# Antibody Fv substitutions against a PqqD family protein

A lone cysteine, set in a loop between two strands, marks one side of the site considered here on a PqqD family protein from Prevotellaceae. The site extends from those strands to helices bearing both hydrophobic and charged side chains. The binder is an antibody Fv. All structures and binding effects described here come from computation, and none has been measured.

Target sequence: MKFNPSFQLRTVCGEHVLLATGAELVDFNRLVTLNDTAFDIYQEFANKDFQIADVESFLLQHYDGATTTLVAADVARLIQEMKQEGVVIS

Starting design: VH: EVQLVQSGAEVKKPGSSVKVSCKASGGSFRESPYSWVRQAPGQGLEWMGVILLIFDTTNYAQKFQGRVTITADESTSTAYMELSSLRSEDTAVYYCARGVRSLSYFDSWGQGTLVTVSS VL: NFMLTQPHSVSESPGKTVTISCTRSSGSSLSLNIQWYQQRPGSAPTTVIYENNKRASGVPDRFSGSIDSSSNSASLTISGLKTEDEADYYCQSHSDLKLIFVFGGGTKLTVL

The prefixes H: and L: identify the binder's heavy and light chains, and unprefixed residues belong to the target. Numbering is sequential along each chain rather than by an antibody scheme. Each round modifies the incumbent, the best design so far.

## Round 1: H:R101F and H:S102Y

With H:R101F and H:S102Y in CDR-H3, predicted affinity falls. In the starting design, H:R101 grazes C13 and H:S102 hydrogen-bonds to E15. The variant cannot be placed reliably on the target, so its contacts offer no explanation, and neither aromatic can be blamed alone. The starting design remains the incumbent.

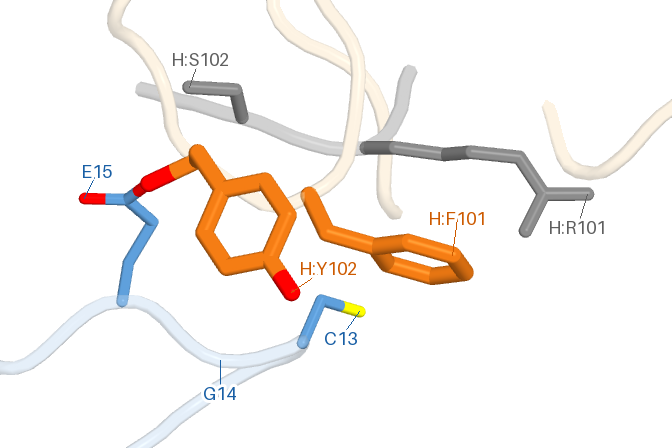
H:R101F and H:S102Y near C13, G14 and E15, with old side chains in gray, new ones in orange and target residues in blue. The close-ups each come from a single predicted structure, whose polar contacts are dashed; the text counts only contacts that most of the models share.

## Round 2: L:K98R

L:K98R, in CDR-L3, leaves predicted affinity about the same and is not retained. Lysine rests against the helical E85 and forms a salt bridge with it, whereas arginine keeps only the packing. A hydrogen bond from L:S29 to D74 also disappears. Both polar contacts appear dispensable.

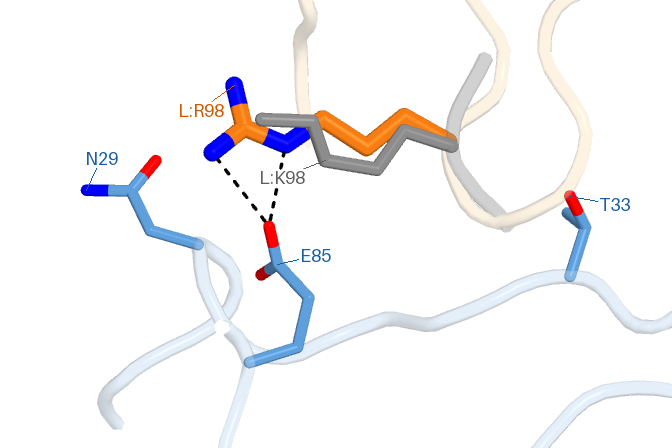
L:K98R beside target residues N29, T33 and E85.

## Round 3: L:D96R and L:L99I

The design carrying L:D96R and L:L99I in CDR-L3 is expected to be a much weaker binder and is discarded. In the incumbent, L:D96 lies near the similarly charged E81, and L:L99 packs against T33. Reversing the charge could in principle relieve repulsion, but no dependable bound structure emerges to show what either substitution does.

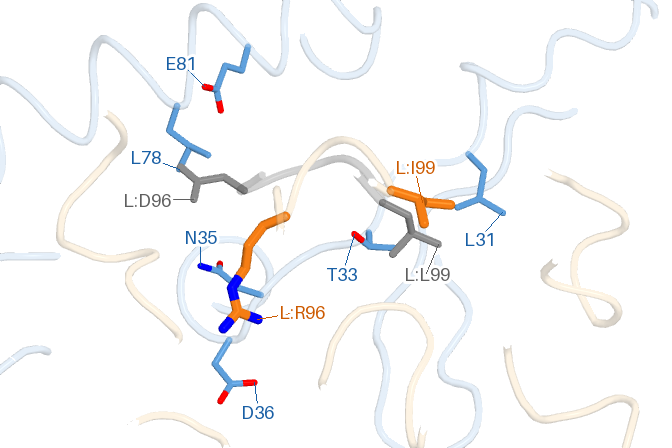
L:D96R and L:L99I with target residues including T33, N35 and E81.

## Round 4: L:S28N and L:K98R

Predicted affinity is essentially unchanged by L:S28N and L:K98R, so the incumbent stands. In CDR-L1, L:S28 only brushes D74, while asparagine packs against D74 and T37 and hydrogen-bonds to the latter. L:S31 also gains hydrogen bonds to T37, and H:I54 meets V12. Arginine again lacks the E85 salt bridge. The added contacts bring no clear net benefit.

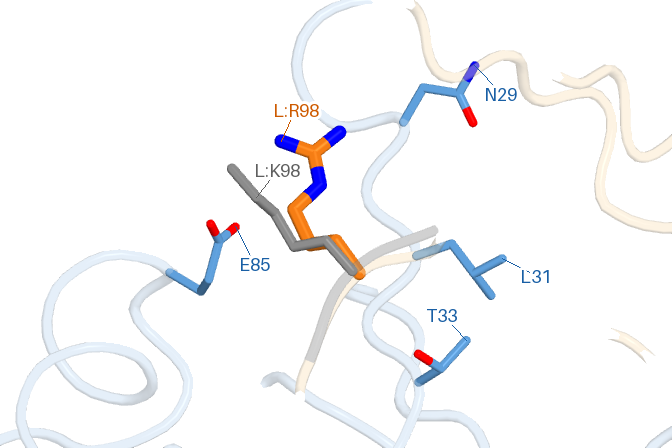
L:K98R with target residues N29, L31, T33 and E85.

## Round 5: H:Y34F and L:S28N

Together, H:Y34F and L:S28N are predicted to improve binding, and both enter the incumbent. Neither aromatic at H:34, in CDR-H1, contacts the target steadily, and L:N28 merely skims R77 as well as the D74 that serine brushed. Elsewhere, H:E31 gains packing against V12 and H:T57 against L31, although L:R24 approaches the like-charged R77 and L:S29 loses a hydrogen bond to D74. Better seating of the heavy chain may explain the gain, but neither substitution is isolated.

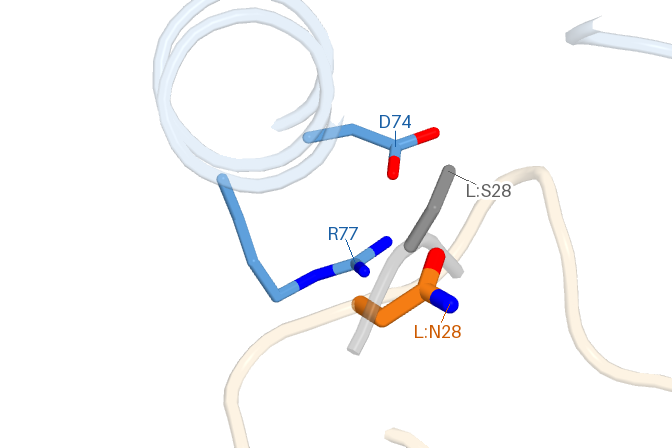
L:S28N near target residues D74 and R77.

## Round 6: L:S95G

After L:S95G in CDR-L3, predicted affinity rises, and the glycine is carried forward. Both residues make only marginal contact with T33. The gains appear in CDR-L1, where hydrogen bonds form from L:S26 to R77, L:N28 to N35 and L:S29 to D74, while L:L99 loses packing against L31. Glycine's small size and backbone freedom plausibly let the neighboring loops settle differently.

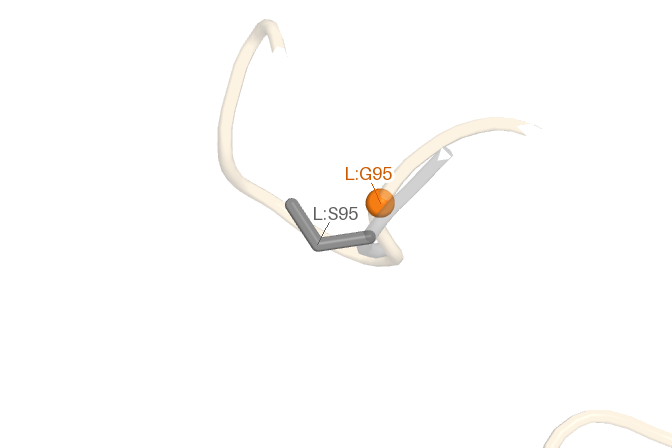
L:S95G, with no target residue near enough to be drawn.

## Round 7: H:P33A and L:S29T

H:P33A and L:S29T are predicted to impair binding severely, and neither is kept. Threonine preserves serine's hydrogen bonding to D74, and H:33 has no persistent target contact as either proline or alanine. However, H:L103 loses its packing against V12. Proline may help shape the heavy-chain loops, but the direct contacts do not explain so large a decline.

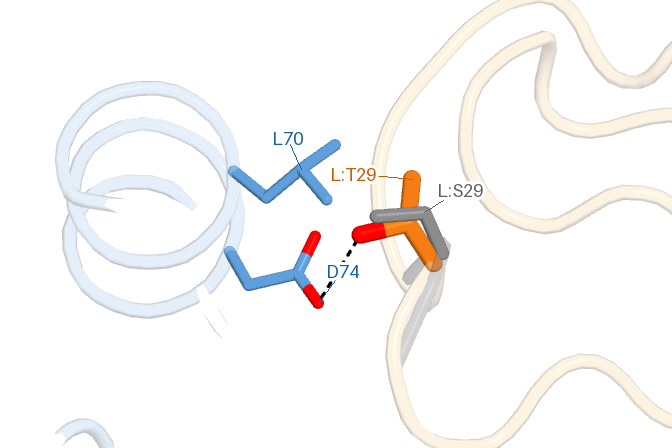
L:S29T beside target residues L70 and D74.

## Round 8: L:A56P and L:G95S

When L:A56P in CDR-L2 accompanies the reversion L:G95S, predicted affinity decreases, leaving the incumbent in place. L:56 makes no lasting target contact in either form, and L:95 still only grazes T33. L:S26 loses its hydrogen bond to R77, and L:N28 loses those to N35 and D74. This partly mirrors round 6 and supports an indirect role for glycine, although the proline may contribute.

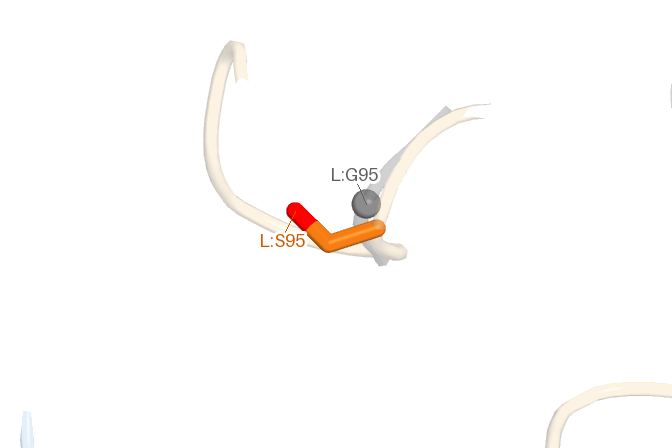
L:G95S, with no target residue within drawing distance.

## Round 9: L:S31G

L:S31G makes little difference to predicted affinity, and serine stays. In CDR-L1, it packs against N35 and hydrogen-bonds to T37, whereas glycine has only glancing contact with N35, T37 and D74. L:S29 also loses a hydrogen bond to D74. Renewed packing of L:L99 against L31 may compensate, or these polar bonds may offer little advantage over bonds to water.

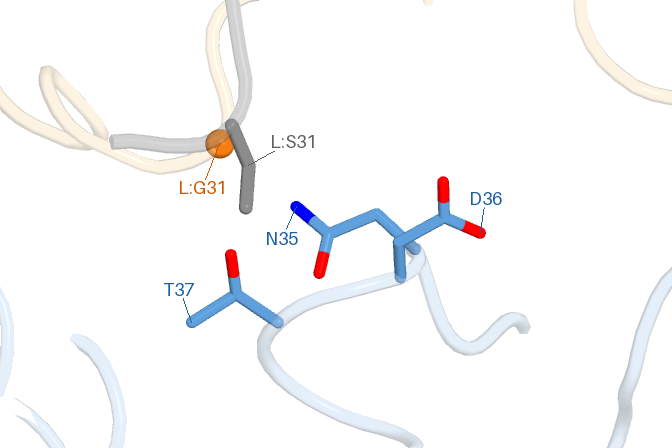
L:S31G alongside target residues N35, D36 and T37.

## Round 10: H:S104K, L:L30F, L:L97Y and L:K98R

Combining H:S104K, L:L30F, L:L97Y and L:K98R gives a design expected to be a weaker binder, which is set aside. H:K104 trades serine's hydrogen bond to E15 for packing there and a salt bridge with D36. L:F30 meets Y63, L70, V71 and D74, but lacks leucine's A66 contact and backbone bond to D74. L:R98 leaves E85 and bonds through its backbone to T33.

L:L97 lies against V32, L78, E81 and M82. Tyrosine keeps the backbone pairing with T33, reaches E85 and hydrogen-bonds to E81, but loses L78. Other CDR-L1 bonds to D74 and R77 vanish, while L:D96 gains backbone pairing with N35. The larger side chains may collectively displace the light-chain loops.

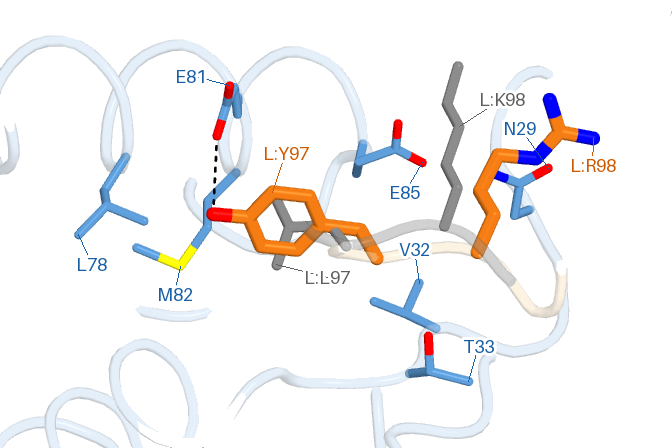
L:L97Y and L:K98R among target residues including V32, T33, L78, E81, M82 and E85.

## Round 11: H:D56G and L:K98R

With H:D56G and L:K98R, predicted affinity holds roughly steady, and neither is adopted. Glycine removes a faint CDR-H2 contact with N29, arginine packs against E85 without lysine's salt bridge, and L:S26 loses its hydrogen bond to R77. None of these interactions seems decisive here.

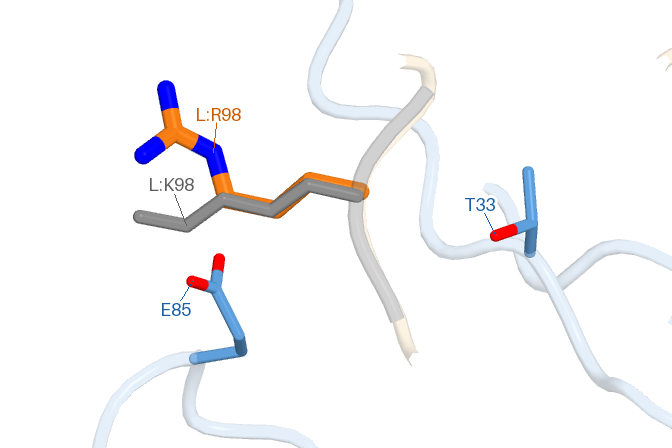
L:K98R next to target residues T33 and E85.

## Round 12: H:R101I

H:R101I alone makes predicted affinity fall sharply and is rejected. Isoleucine packs against C13, which arginine scarcely reaches. Yet H:L103 loses both its V12 packing and its backbone hydrogen bond to E15, and H:S104 also loses its bond to E15. A β-branched hydrophobe probably gains its local contact at the expense of the fit of CDR-H3.

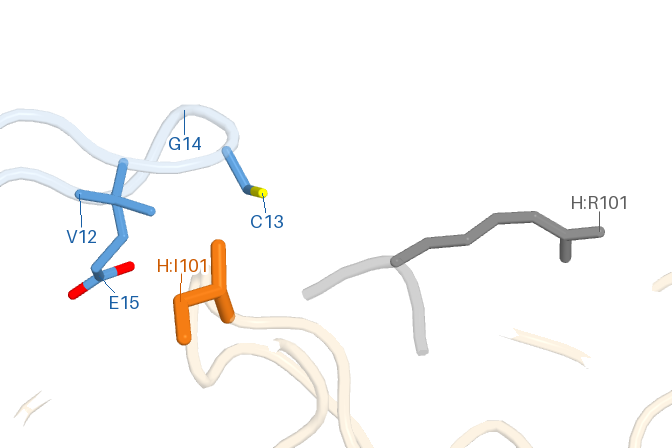
H:R101I near target residues V12, C13, G14 and E15, with the old binder superimposed on the new pose.

## Round 13: H:R101K, H:Y105R, L:G27S and L:H94A

With H:R101K, H:Y105R, L:G27S and L:H94A, predicted affinity increases, and all four join the incumbent. H:K101 preserves the positive charge and light touch on C13. H:105 has no stable target contact before or after, and L:A94 gives up histidine's marginal contact with N35.

Where L:G27 only skimmed D74 and R77, serine hydrogen-bonds to R77 through backbone and side chain, as L:S26 releases it. L:N28 exchanges its bonds to N35 and D74 for a backbone bond to R77 and packing against L70, and L:L30 gains packing against D74. This rearrangement along the helix is a plausible source of the gain, though no substitution is tested separately.

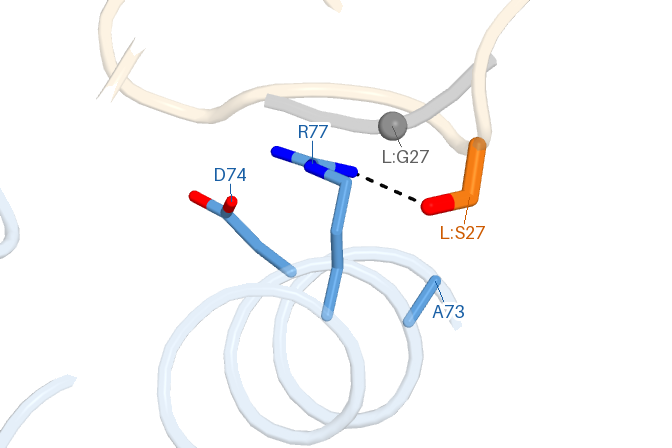
L:G27S beside target residues A73, D74 and R77.

## Round 14: H:L103Y

H:L103Y is predicted to impair binding, so leucine remains. Tyrosine retains the packing against V12, C13 and E15 and extends it to V17, but loses the backbone hydrogen bond to E15. H:T57 also parts from L31. The ring may be too bulky for the CDR-H3 backbone to keep its place against the strand.

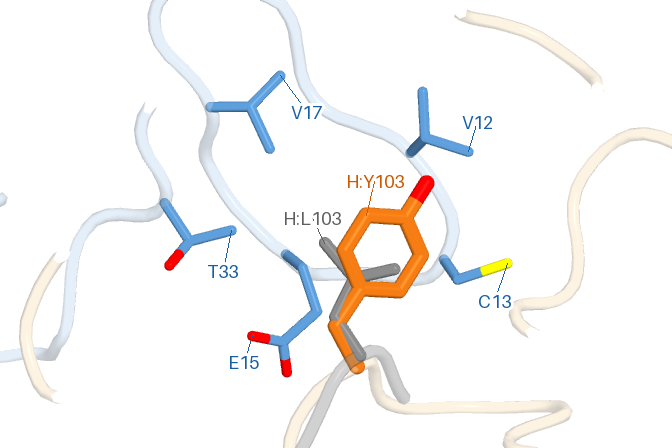
H:L103Y with target residues V12, C13, E15, V17 and T33.

## Round 15: H:F34Y, H:K101R, H:S104G and L:S27G

Under H:F34Y, H:K101R, H:S104G and L:S27G, predicted affinity decreases greatly, and the incumbent is retained. The heavy-chain positions keep their slight or absent contacts. In contrast, L:G27 loses serine's hold on R77, L:N28 loses its backbone bond to R77, and L:D96 no longer hydrogen-bonds to N35. This suggests that the light-chain network matters, although indirect heavy-chain effects cannot be excluded.

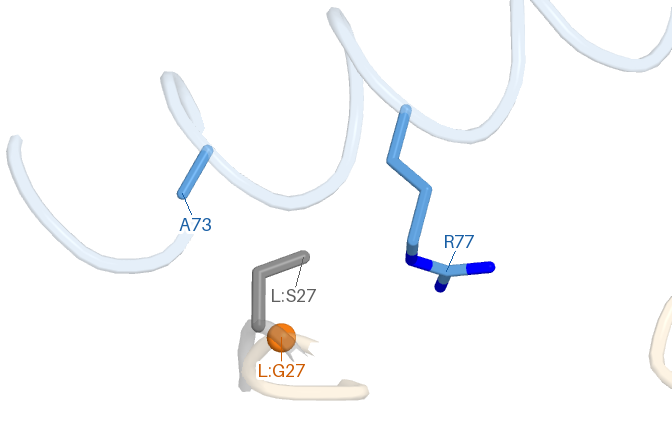
L:S27G near target residues A73 and R77.

## What the predictions favor

The best design is that of round 13, which is expected to be a much stronger binder than the start. It carries H:Y34F, H:R101K, H:Y105R, L:G27S, L:S28N, L:H94A and L:S95G.

Final design: VH: EVQLVQSGAEVKKPGSSVKVSCKASGGSFRESPFSWVRQAPGQGLEWMGVILLIFDTTNYAQKFQGRVTITADESTSTAYMELSSLRSEDTAVYYCARGVKSLSRFDSWGQGTLVTVSS VL: NFMLTQPHSVSESPGKTVTISCTRSSSNSLSLNIQWYQQRPGSAPTTVIYENNKRASGVPDRFSGSIDSSSNSASLTISGLKTEDEADYYCQSAGDLKLIFVFGGGTKLTVL

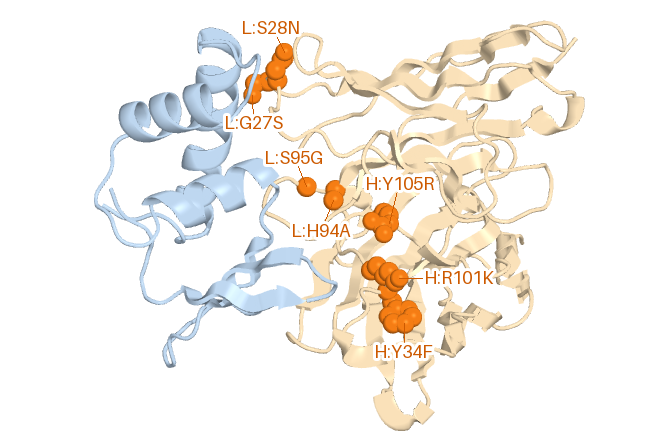
The final complex, with the target in pale blue, the binder in pale orange and side chains that differ from the start as orange spheres.

The predictions favor hydrophobic packing supported by backbone hydrogen bonds. On the strands, the aromatic H:F55, never varied, covers V12, V17, L19 and L31, while the small polar H:S102 and the backbone of H:L103 engage E15. Leucine is preferred to tyrosine at H:103, and a flexible, positively charged residue suits H:101.

In the light chain, L:L97 packs against V32, L34, E81 and M82 and pairs with the T33 backbone, and L:L30 lies against L59, Y63 and L70. The acidic L:D96 bonds to N35 and forms a salt bridge with R77 despite its proximity to E81. The favored design places small polar residues at L:27 and L:28, facing R77, and glycine at L:95. L:31 tolerates glycine, and L:98 tolerates arginine.

The predictions disfavor isoleucine at H:101 and, on the less certain evidence of combined substitutions, aromatics at H:101, H:102, L:30 and L:97, charge reversal at L:96, and H:P33A with L:S29T. Above all, they argue against extra packing that costs a loop its backbone hydrogen bonds to the target.